What changes a nanobody's predicted grip on the Lactococcus negative regulator of proteolysis?

The target is the negative regulator of proteolysis from Lactococcus.

Target sequence, numbered from 1 along the chain: MIKVYYRNSCNSSKQALAWFEKYNIDVEKLKINKITKTELIKTLSLSDKGLKEIVKRSNKANSKAMKQITSLKEMSFNDGITTLLEHPSLLQTPIILEGDKFLVGYNADEIRQFLPPEYRRKALR

Starting nanobody, the first baseline, also numbered straight along its chain: QVQLQESGGGLVQPGGSLRLSCAASGLRVSIAIMGWFRQAPGKEREFVAMIRGSDGSTDYADSVKGRFTISRDNGKNTVYLQMDSLKPEDTAVYYCAAGFQGFSSDTTPSGYASWGQGTQVTVSS

Every structure and every binding outcome described here is computed from models, not measured in a laboratory.

What happens if Q101→L/S104→D is made in the binder's CDR3 loop? In the baseline, Q101 pairs backbone to backbone with the target's L51. S104 rests on the target's E74, its side chain hydrogen-bonds to the backbone of E74 and M75, and its own backbone pairs with M75.

The variant is predicted to bind more weakly, so the baseline stays. L101 keeps the backbone bond to L51, but D104 keeps only its packing on E74 and loses the hydrogen bonds. A likely reason is repulsion, since D104 and the target's E74 are both negatively charged.

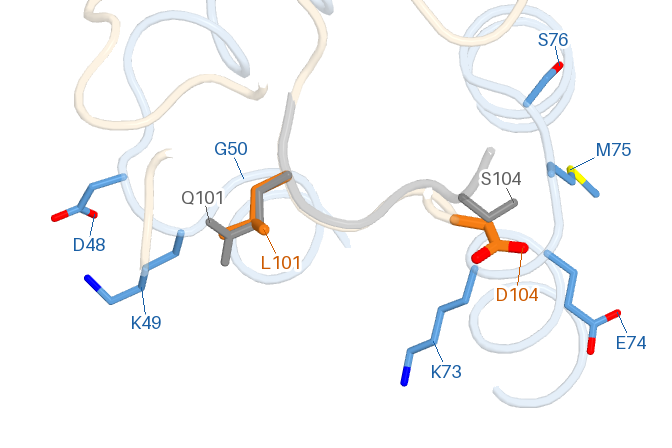
Q101→L and S104→D near the target's K73, E74 and M75, with the old side chains in gray, the new ones in orange and the target's residues in blue. In every panel, a dashed line is a polar contact in that particular model; the text goes by what most predictions agree on, which may be fewer bonds.

Can the CDR3 pair F100→Y/G102→D do better? F100 lies against the target's I41, L44, S45 and F77, while G102 makes only slight contact with L51 and K73.

Predicted affinity decreases sharply, and the baseline is unchanged. The model doesn't settle on a reliable position for this variant, so its new contacts can't be read. Y100's added hydroxyl may suit the greasy surface of I41 and L44 poorly, but D102 could be equally responsible.

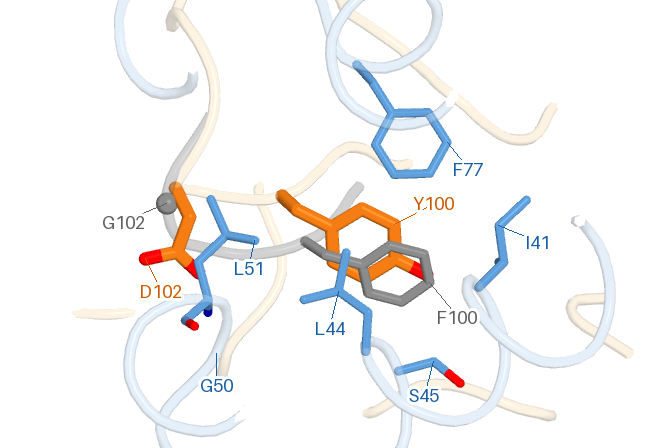
F100→Y and G102→D near the target's I41, L44, S45, L51 and F77.

How does the binder respond to S110→M/G111→V, further along CDR3? S110 pairs backbone to backbone with the target's F77, and G111 lightly brushes S76 and F77.

This variant is predicted to bind much more weakly and is not carried forward. Again the modelled placement is too uncertain to give contacts. One possible reason is that V111 puts bulk where glycine had no side chain, though the mutations were not tested apart.

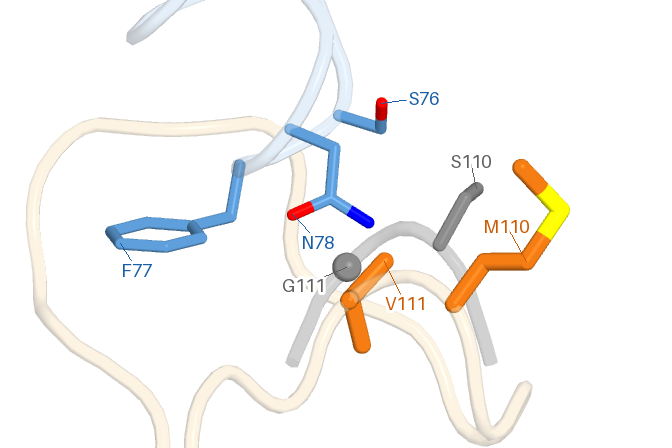
S110→M and G111→V near the target's S76, F77 and N78.

Turning to CDR1, what does G26→T/L27→F do? Both original residues sit at the edge of the interface, making marginal contact with the target's S45.

Predicted affinity decreases, and the baseline holds. T26 has no lasting contact with the target, and F27 touches S45 as lightly as L27 did. Elsewhere, the binder's F103 no longer packs on S76, and S104 loses its side-chain hydrogen bond to the backbone of E74. Nothing at the mutated positions themselves explains why those CDR3 contacts go.

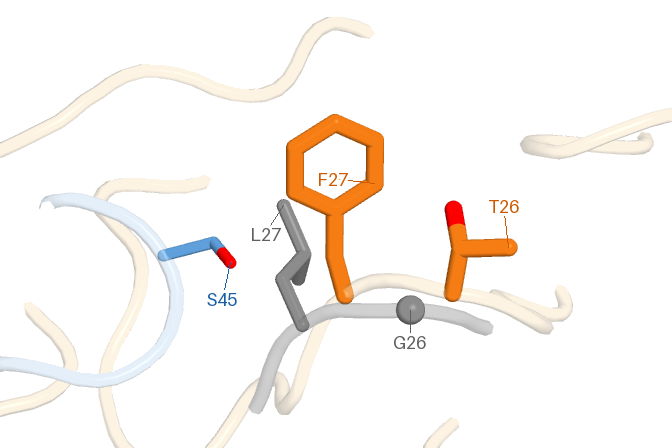
G26→T and L27→F near the target's S45.

What if one mutation falls in each loop, as in L27→D/A113→G? L27 of CDR1 grazes the target's S45, and A113 of CDR3 packs on F77.

The variant is predicted to bind far more weakly than the baseline, which remains in place. No dependable arrangement emerges from the model, so the contacts of D27 and G113 are unknown. Glycine has no side chain with which to replace alanine's packing on F77, which may be part of the cost; the new charge at position 27 can't be ruled out.

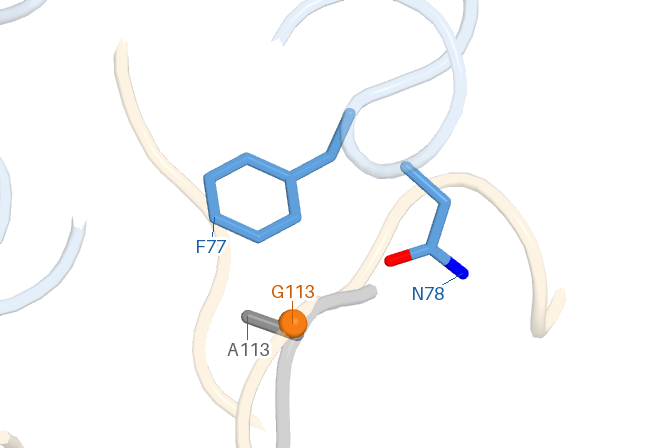
A113→G near the target's F77 and N78.

Does S110→M fare differently when its partner is Y112→E? S110 provides the backbone pairing with the target's F77, and Y112 touches that same residue lightly.

It does not: predicted affinity drops by a large margin, and the baseline stands. The pose is once more unreliable. E112 swaps an aromatic ring for a negative charge beside the aromatic F77, a plausible source of trouble, although M110 is present too.

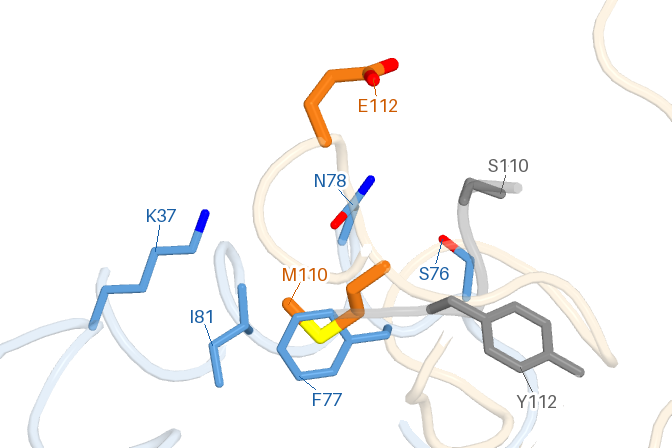
S110→M and Y112→E, laid onto the earlier design's pose, near the target's S76, F77, N78 and I81.

Would S104→N/A113→P be tolerated in CDR3? S104 binds the backbone of the target's E74 and M75 as well as packing on E74, and A113 packs on F77.

The variant is predicted to bind more weakly, leaving the baseline as it was. N104 still packs on E74 and keeps the backbone pairing with M75, but the side-chain hydrogen bonds are gone. P113 still packs on F77, yet nearby S110 loses its backbone bond to F77. Proline's rigidity may disturb that stretch of the loop.

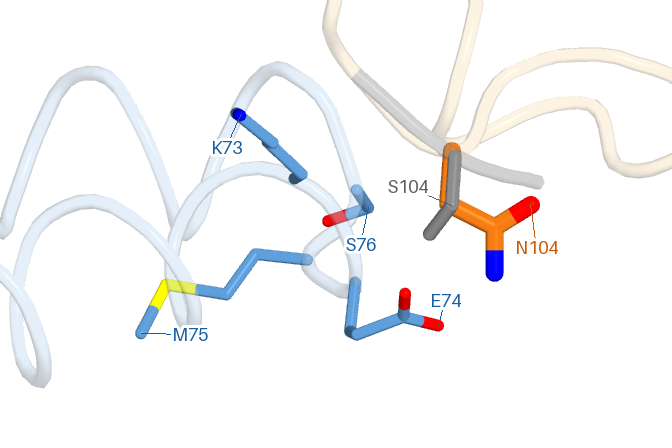
S104→N near the target's K73, E74, M75 and S76.

How much depends on the ring at position 103? The variant L27→Y/F103→L tests it alongside a CDR1 mutation. L27 only skims the target's S45, whereas F103 packs broadly on L44, L51, S76, F77 and G80.

Predicted affinity decreases greatly, and the baseline is kept. The model can't place the variant with confidence, so no new contacts are available. Leucine is smaller than phenylalanine and has no aromatic ring, so it may fill this surface less well; Y27 remains a second suspect.

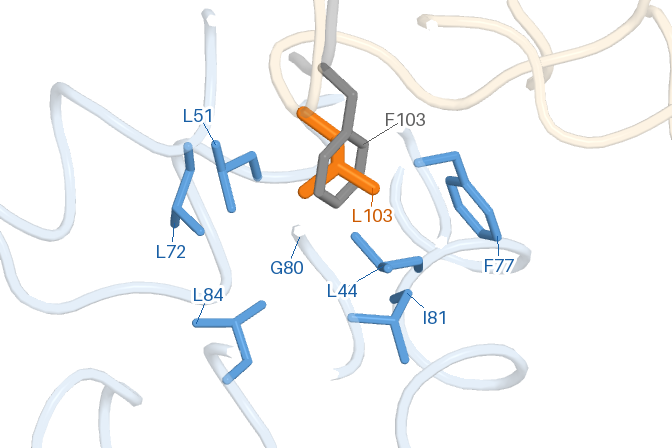
F103→L near the target's L44, L51, F77, G80 and I81.

What can R52→N/D106→L change, when neither R52 in CDR2 nor D106 in CDR3 has a steady contact with the target?

This variant is predicted to bind more tightly, and it becomes the new baseline. N52 and L106 still make no lasting contact. Elsewhere, S110 now packs on the target's S76, while F103 gives up its packing there and S104 loses its hydrogen bond to the backbone of E74 and its backbone pairing with M75. These shifts don't explain the gain, and the two mutations can't be separated.

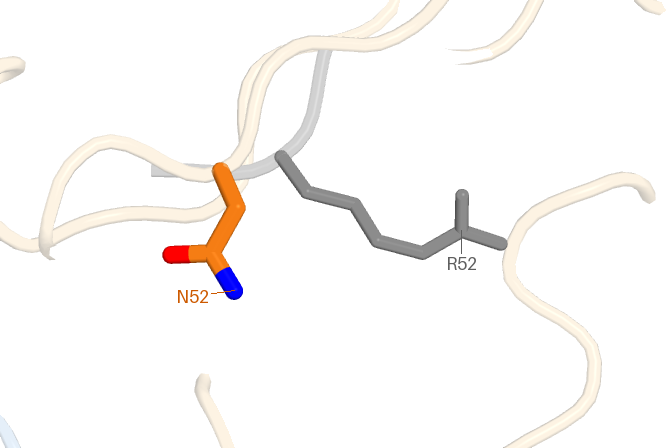
R52→N, with no target residue close enough to be drawn.

From this baseline, what follows from I31→T/S110→Y? I31 in CDR1 packs on the target's L46 and D48. S110 in CDR3 packs on S76 and pairs through its backbone with F77.

Predicted affinity increases again, so both mutations are carried forward. T31 keeps D48 but not L46. Y110 pairs through its backbone with F77 and N78 and packs on N78. Around them, the backbone of G26 bonds to S45, R28 forms a salt bridge with D48, and F103 regains S76 while losing L44. The attraction between R28 and D48, which carry opposite charges, may contribute.

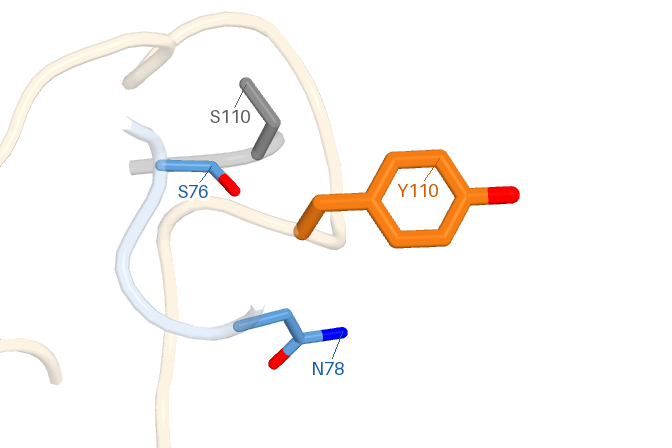
S110→Y near the target's S76 and N78.

Is the tyrosine at 110 needed? S105→G/Y110→S takes it back to serine and also changes S105, which packs on the target's S76. Y110 packs on N78 and pairs through its backbone with F77 and N78.

The variant is predicted to bind more tightly and becomes the baseline. S110 keeps every contact listed for Y110, so the larger side chain seems unnecessary for them. G105 has no steady contact of its own. The local contacts show no clear source for the improvement.

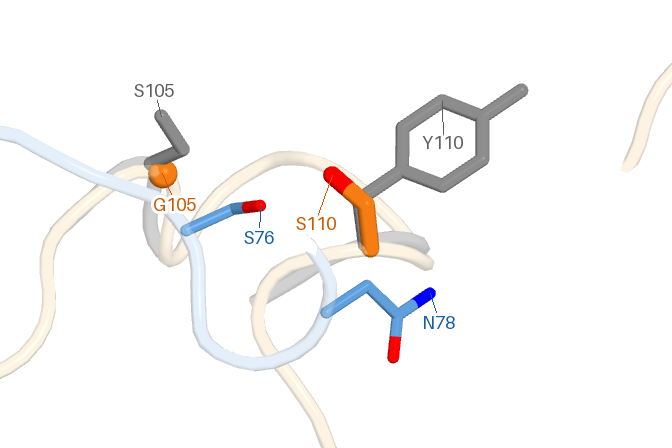
S105→G and Y110→S near the target's S76 and N78.

What do two leucines do in place of glycines, in G26→L/G111→L? G26 now bonds through its backbone to the target's S45, and G111 lightly touches S76 and F77.

Predicted affinity falls steeply, and the baseline is retained. L26 has no steady contact, and L111 only grazes K73, M75 and F77. Q101 gains packing on K49, but L27 loses S45, and F103 loses S76 and G80. The added bulk at one or both glycines may push the loops out of place.

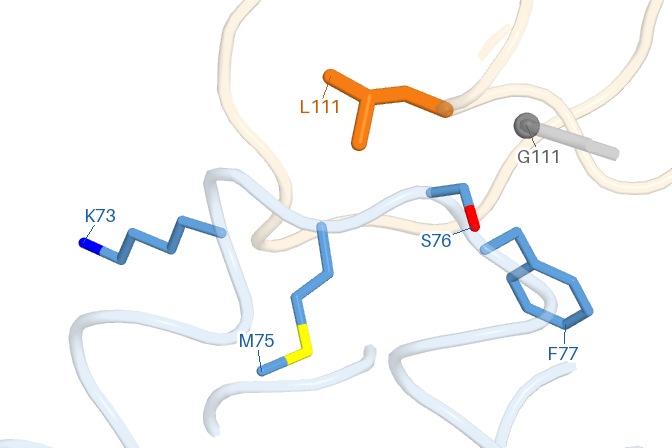
G111→L near the target's K73, M75, S76 and F77.

Could a positive charge serve at position 104, in T31→I/S104→R? T31 packs on the target's D48. S104 packs on E74, pairs through its backbone with M75, and its side chain hydrogen-bonds to the backbone of K73.

The predicted affinity is essentially unchanged, so the baseline stays. I31 still packs on D48. R104 loses the bond to K73 but adds a salt bridge to E74, keeping the packing there and the backbone pairing with M75. Meanwhile F103 gains L44 and L27 loses S45. The attraction between R104 and E74 may offset what is lost.

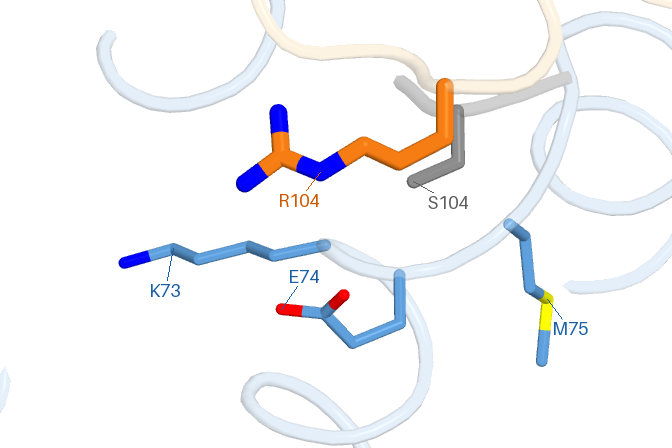
S104→R near the target's K73, E74 and M75.

How does F100→N/G111→I affect CDR3? F100 packs on the target's I41, L44, S45 and F77, and G111 just reaches S76 and F77.

The variant is predicted to bind much more weakly and is set aside. Its modelled position is too doubtful for contacts to be described. Small, polar asparagine probably can't replace phenylalanine's packing on this largely greasy patch, though I111 may also do harm.

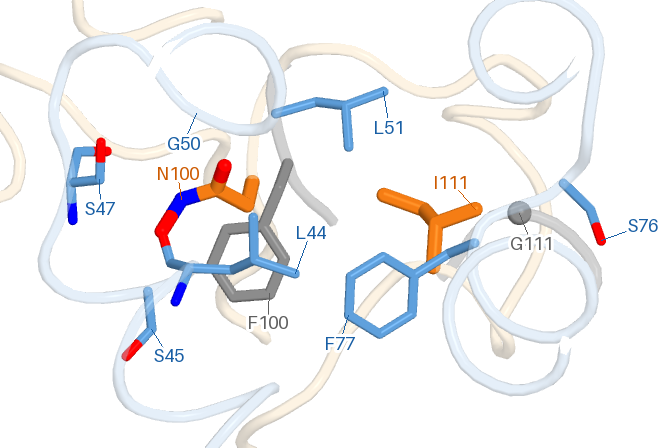
F100→N and G111→I near the target's L44, S45, L51, S76 and F77.

What about L27→Q/Q101→F, with one mutation in each loop? L27 packs on the target's S45, and Q101 pairs backbone to backbone with L51.

Predicted affinity barely moves, and the baseline is kept. Q27 still packs on S45, and F101 retains the bond to L51; the one loss is R28's side-chain hydrogen bond to the backbone of L46. Because position 101 binds through its backbone, its side chain may matter less.

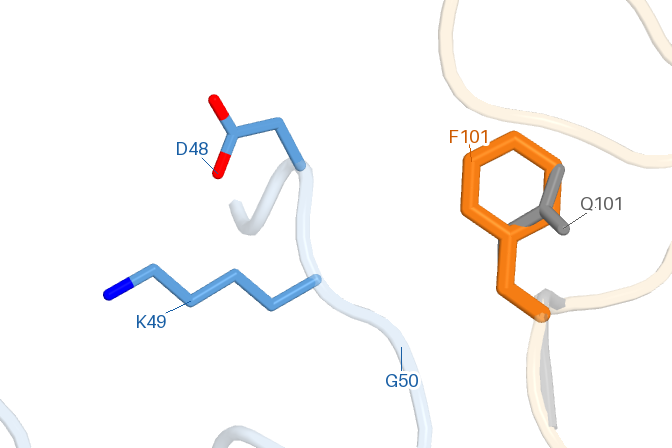
Q101→F near the target's D48, K49 and G50.

Can lysine work at two CDR3 positions, as in F100→K/S104→K? F100 covers the target's I41, L44, S45 and F77. S104 packs on E74 and binds the backbone of K73 and M75.

Predicted affinity decreases by a wide margin, so the baseline remains. K100 packs only on L44, with a side-chain hydrogen bond to the backbone of S47. K104 keeps its packing on E74 and its backbone bond to M75. F103 gains L44, but G26 and L27 lose S45, and R28 loses L46. A charged, non-aromatic chain at 100 probably makes a poor substitute for phenylalanine's packing.

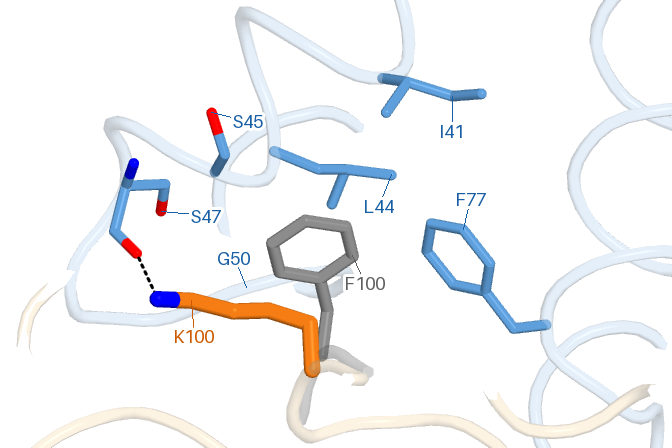
F100→K near the target's I41, L44, S45, S47 and F77.

Does adding reach with S110→D/A113→W help? S110 pairs through its backbone with the target's F77 and N78 and packs on N78, while A113 packs on F77.

The variant is predicted to bind much more weakly, and the baseline is unaltered. D110 keeps the backbone bonds and adds a side-chain hydrogen bond to N78, and W113 packs on I41 as well as F77. But G26 and L27 both lose S45. Tryptophan's bulk may strain the fit, at a cost the new local contacts don't repay.

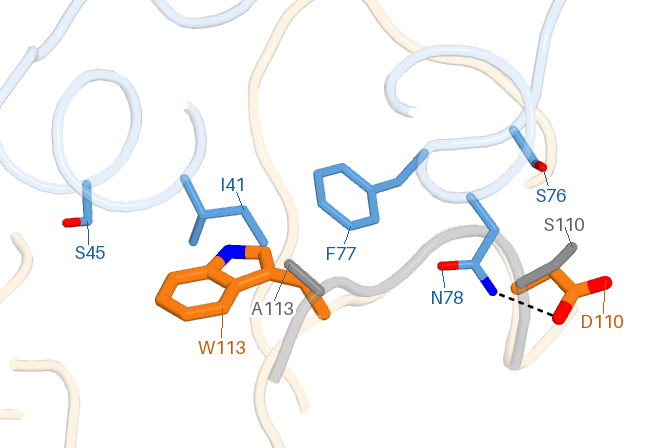
S110→D and A113→W near the target's I41, F77 and N78.

Would a larger aromatic ring suit position 100, in G26→R/F100→W? G26 bonds through its backbone to the target's S45, and F100 packs on I41, L44, S45 and F77.

Predicted affinity drops heavily, and the baseline is not replaced. W100 keeps all of F100's packing and adds a side-chain hydrogen bond to the backbone of L44. R26, however, only grazes S45, and L27 no longer packs there. The large side chain of R26 may disturb CDR1, but W100 can't be cleared.

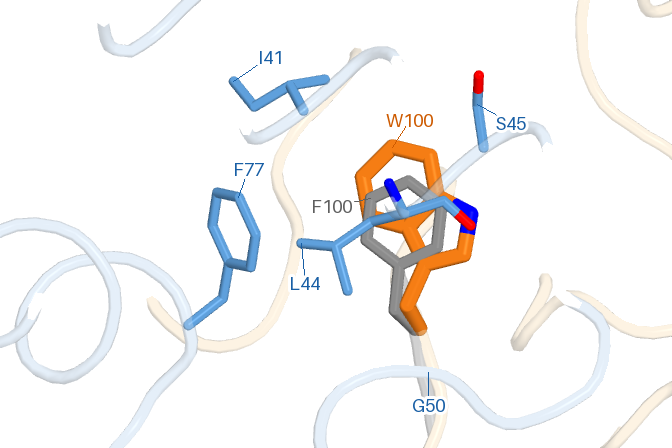
F100→W near the target's I41, L44, S45 and F77.

Which design stands at the end? It is the S105→G/Y110→S variant, predicted to bind far more tightly than the starting nanobody. It differs from that start by I31→T, R52→N, S105→G and D106→L, with S110 back to its original serine.

Final nanobody sequence: QVQLQESGGGLVQPGGSLRLSCAASGLRVSTAIMGWFRQAPGKEREFVAMINGSDGSTDYADSVKGRFTISRDNGKNTVYLQMDSLKPEDTAVYYCAAGFQGFSGLTTPSGYASWGQGTQVTVSS

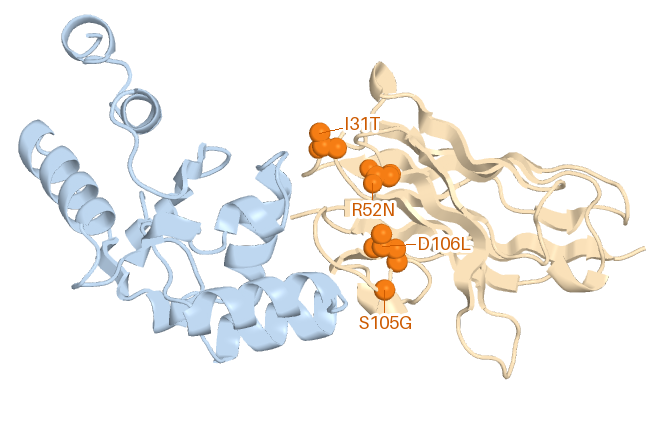
The whole final complex, with the target in pale blue, the binder in pale orange, and the side chains that differ from the start as orange spheres.

What, then, does this target want from a binder? The predictions favor a CDR3 built around two phenylalanines. F100 covers I41, L44, S45 and F77, and each replacement tried (tyrosine, asparagine, lysine, tryptophan) comes with a large predicted loss, though always beside another mutation. F103 covers L51, S76, F77 and G80; leucine there also coincides with a large loss, in a single paired test.

Next to E74, the predictions favor serine at 104, or possibly arginine, which can pair with E74's negative charge. Aspartate is best avoided. Asparagine and lysine also appear only in weaker variants, each with a partner that may share the blame.

Some positions work mainly through the backbone. Q101 holds L51 whichever side chain was modelled there, and S110 pairs with F77 and N78. Serine serves well at 110 and tyrosine is workable, while methionine appears only in variants with large predicted losses. Small residues look safest nearby: glycine at 111, where valine, leucine and isoleucine all accompany large losses, and alanine at 113, where glycine, proline and tryptophan all accompany weaker predictions.

In CDR1, keeping glycine at 26 is the cautious choice, since its backbone can reach S45. Leucine or glutamine at 27 can pack on S45, and either threonine or isoleucine at 31 can pack on D48. Finally, R52→N/D106→L shows that a predicted gain can come from residues that don't touch the target, for reasons the contacts leave open.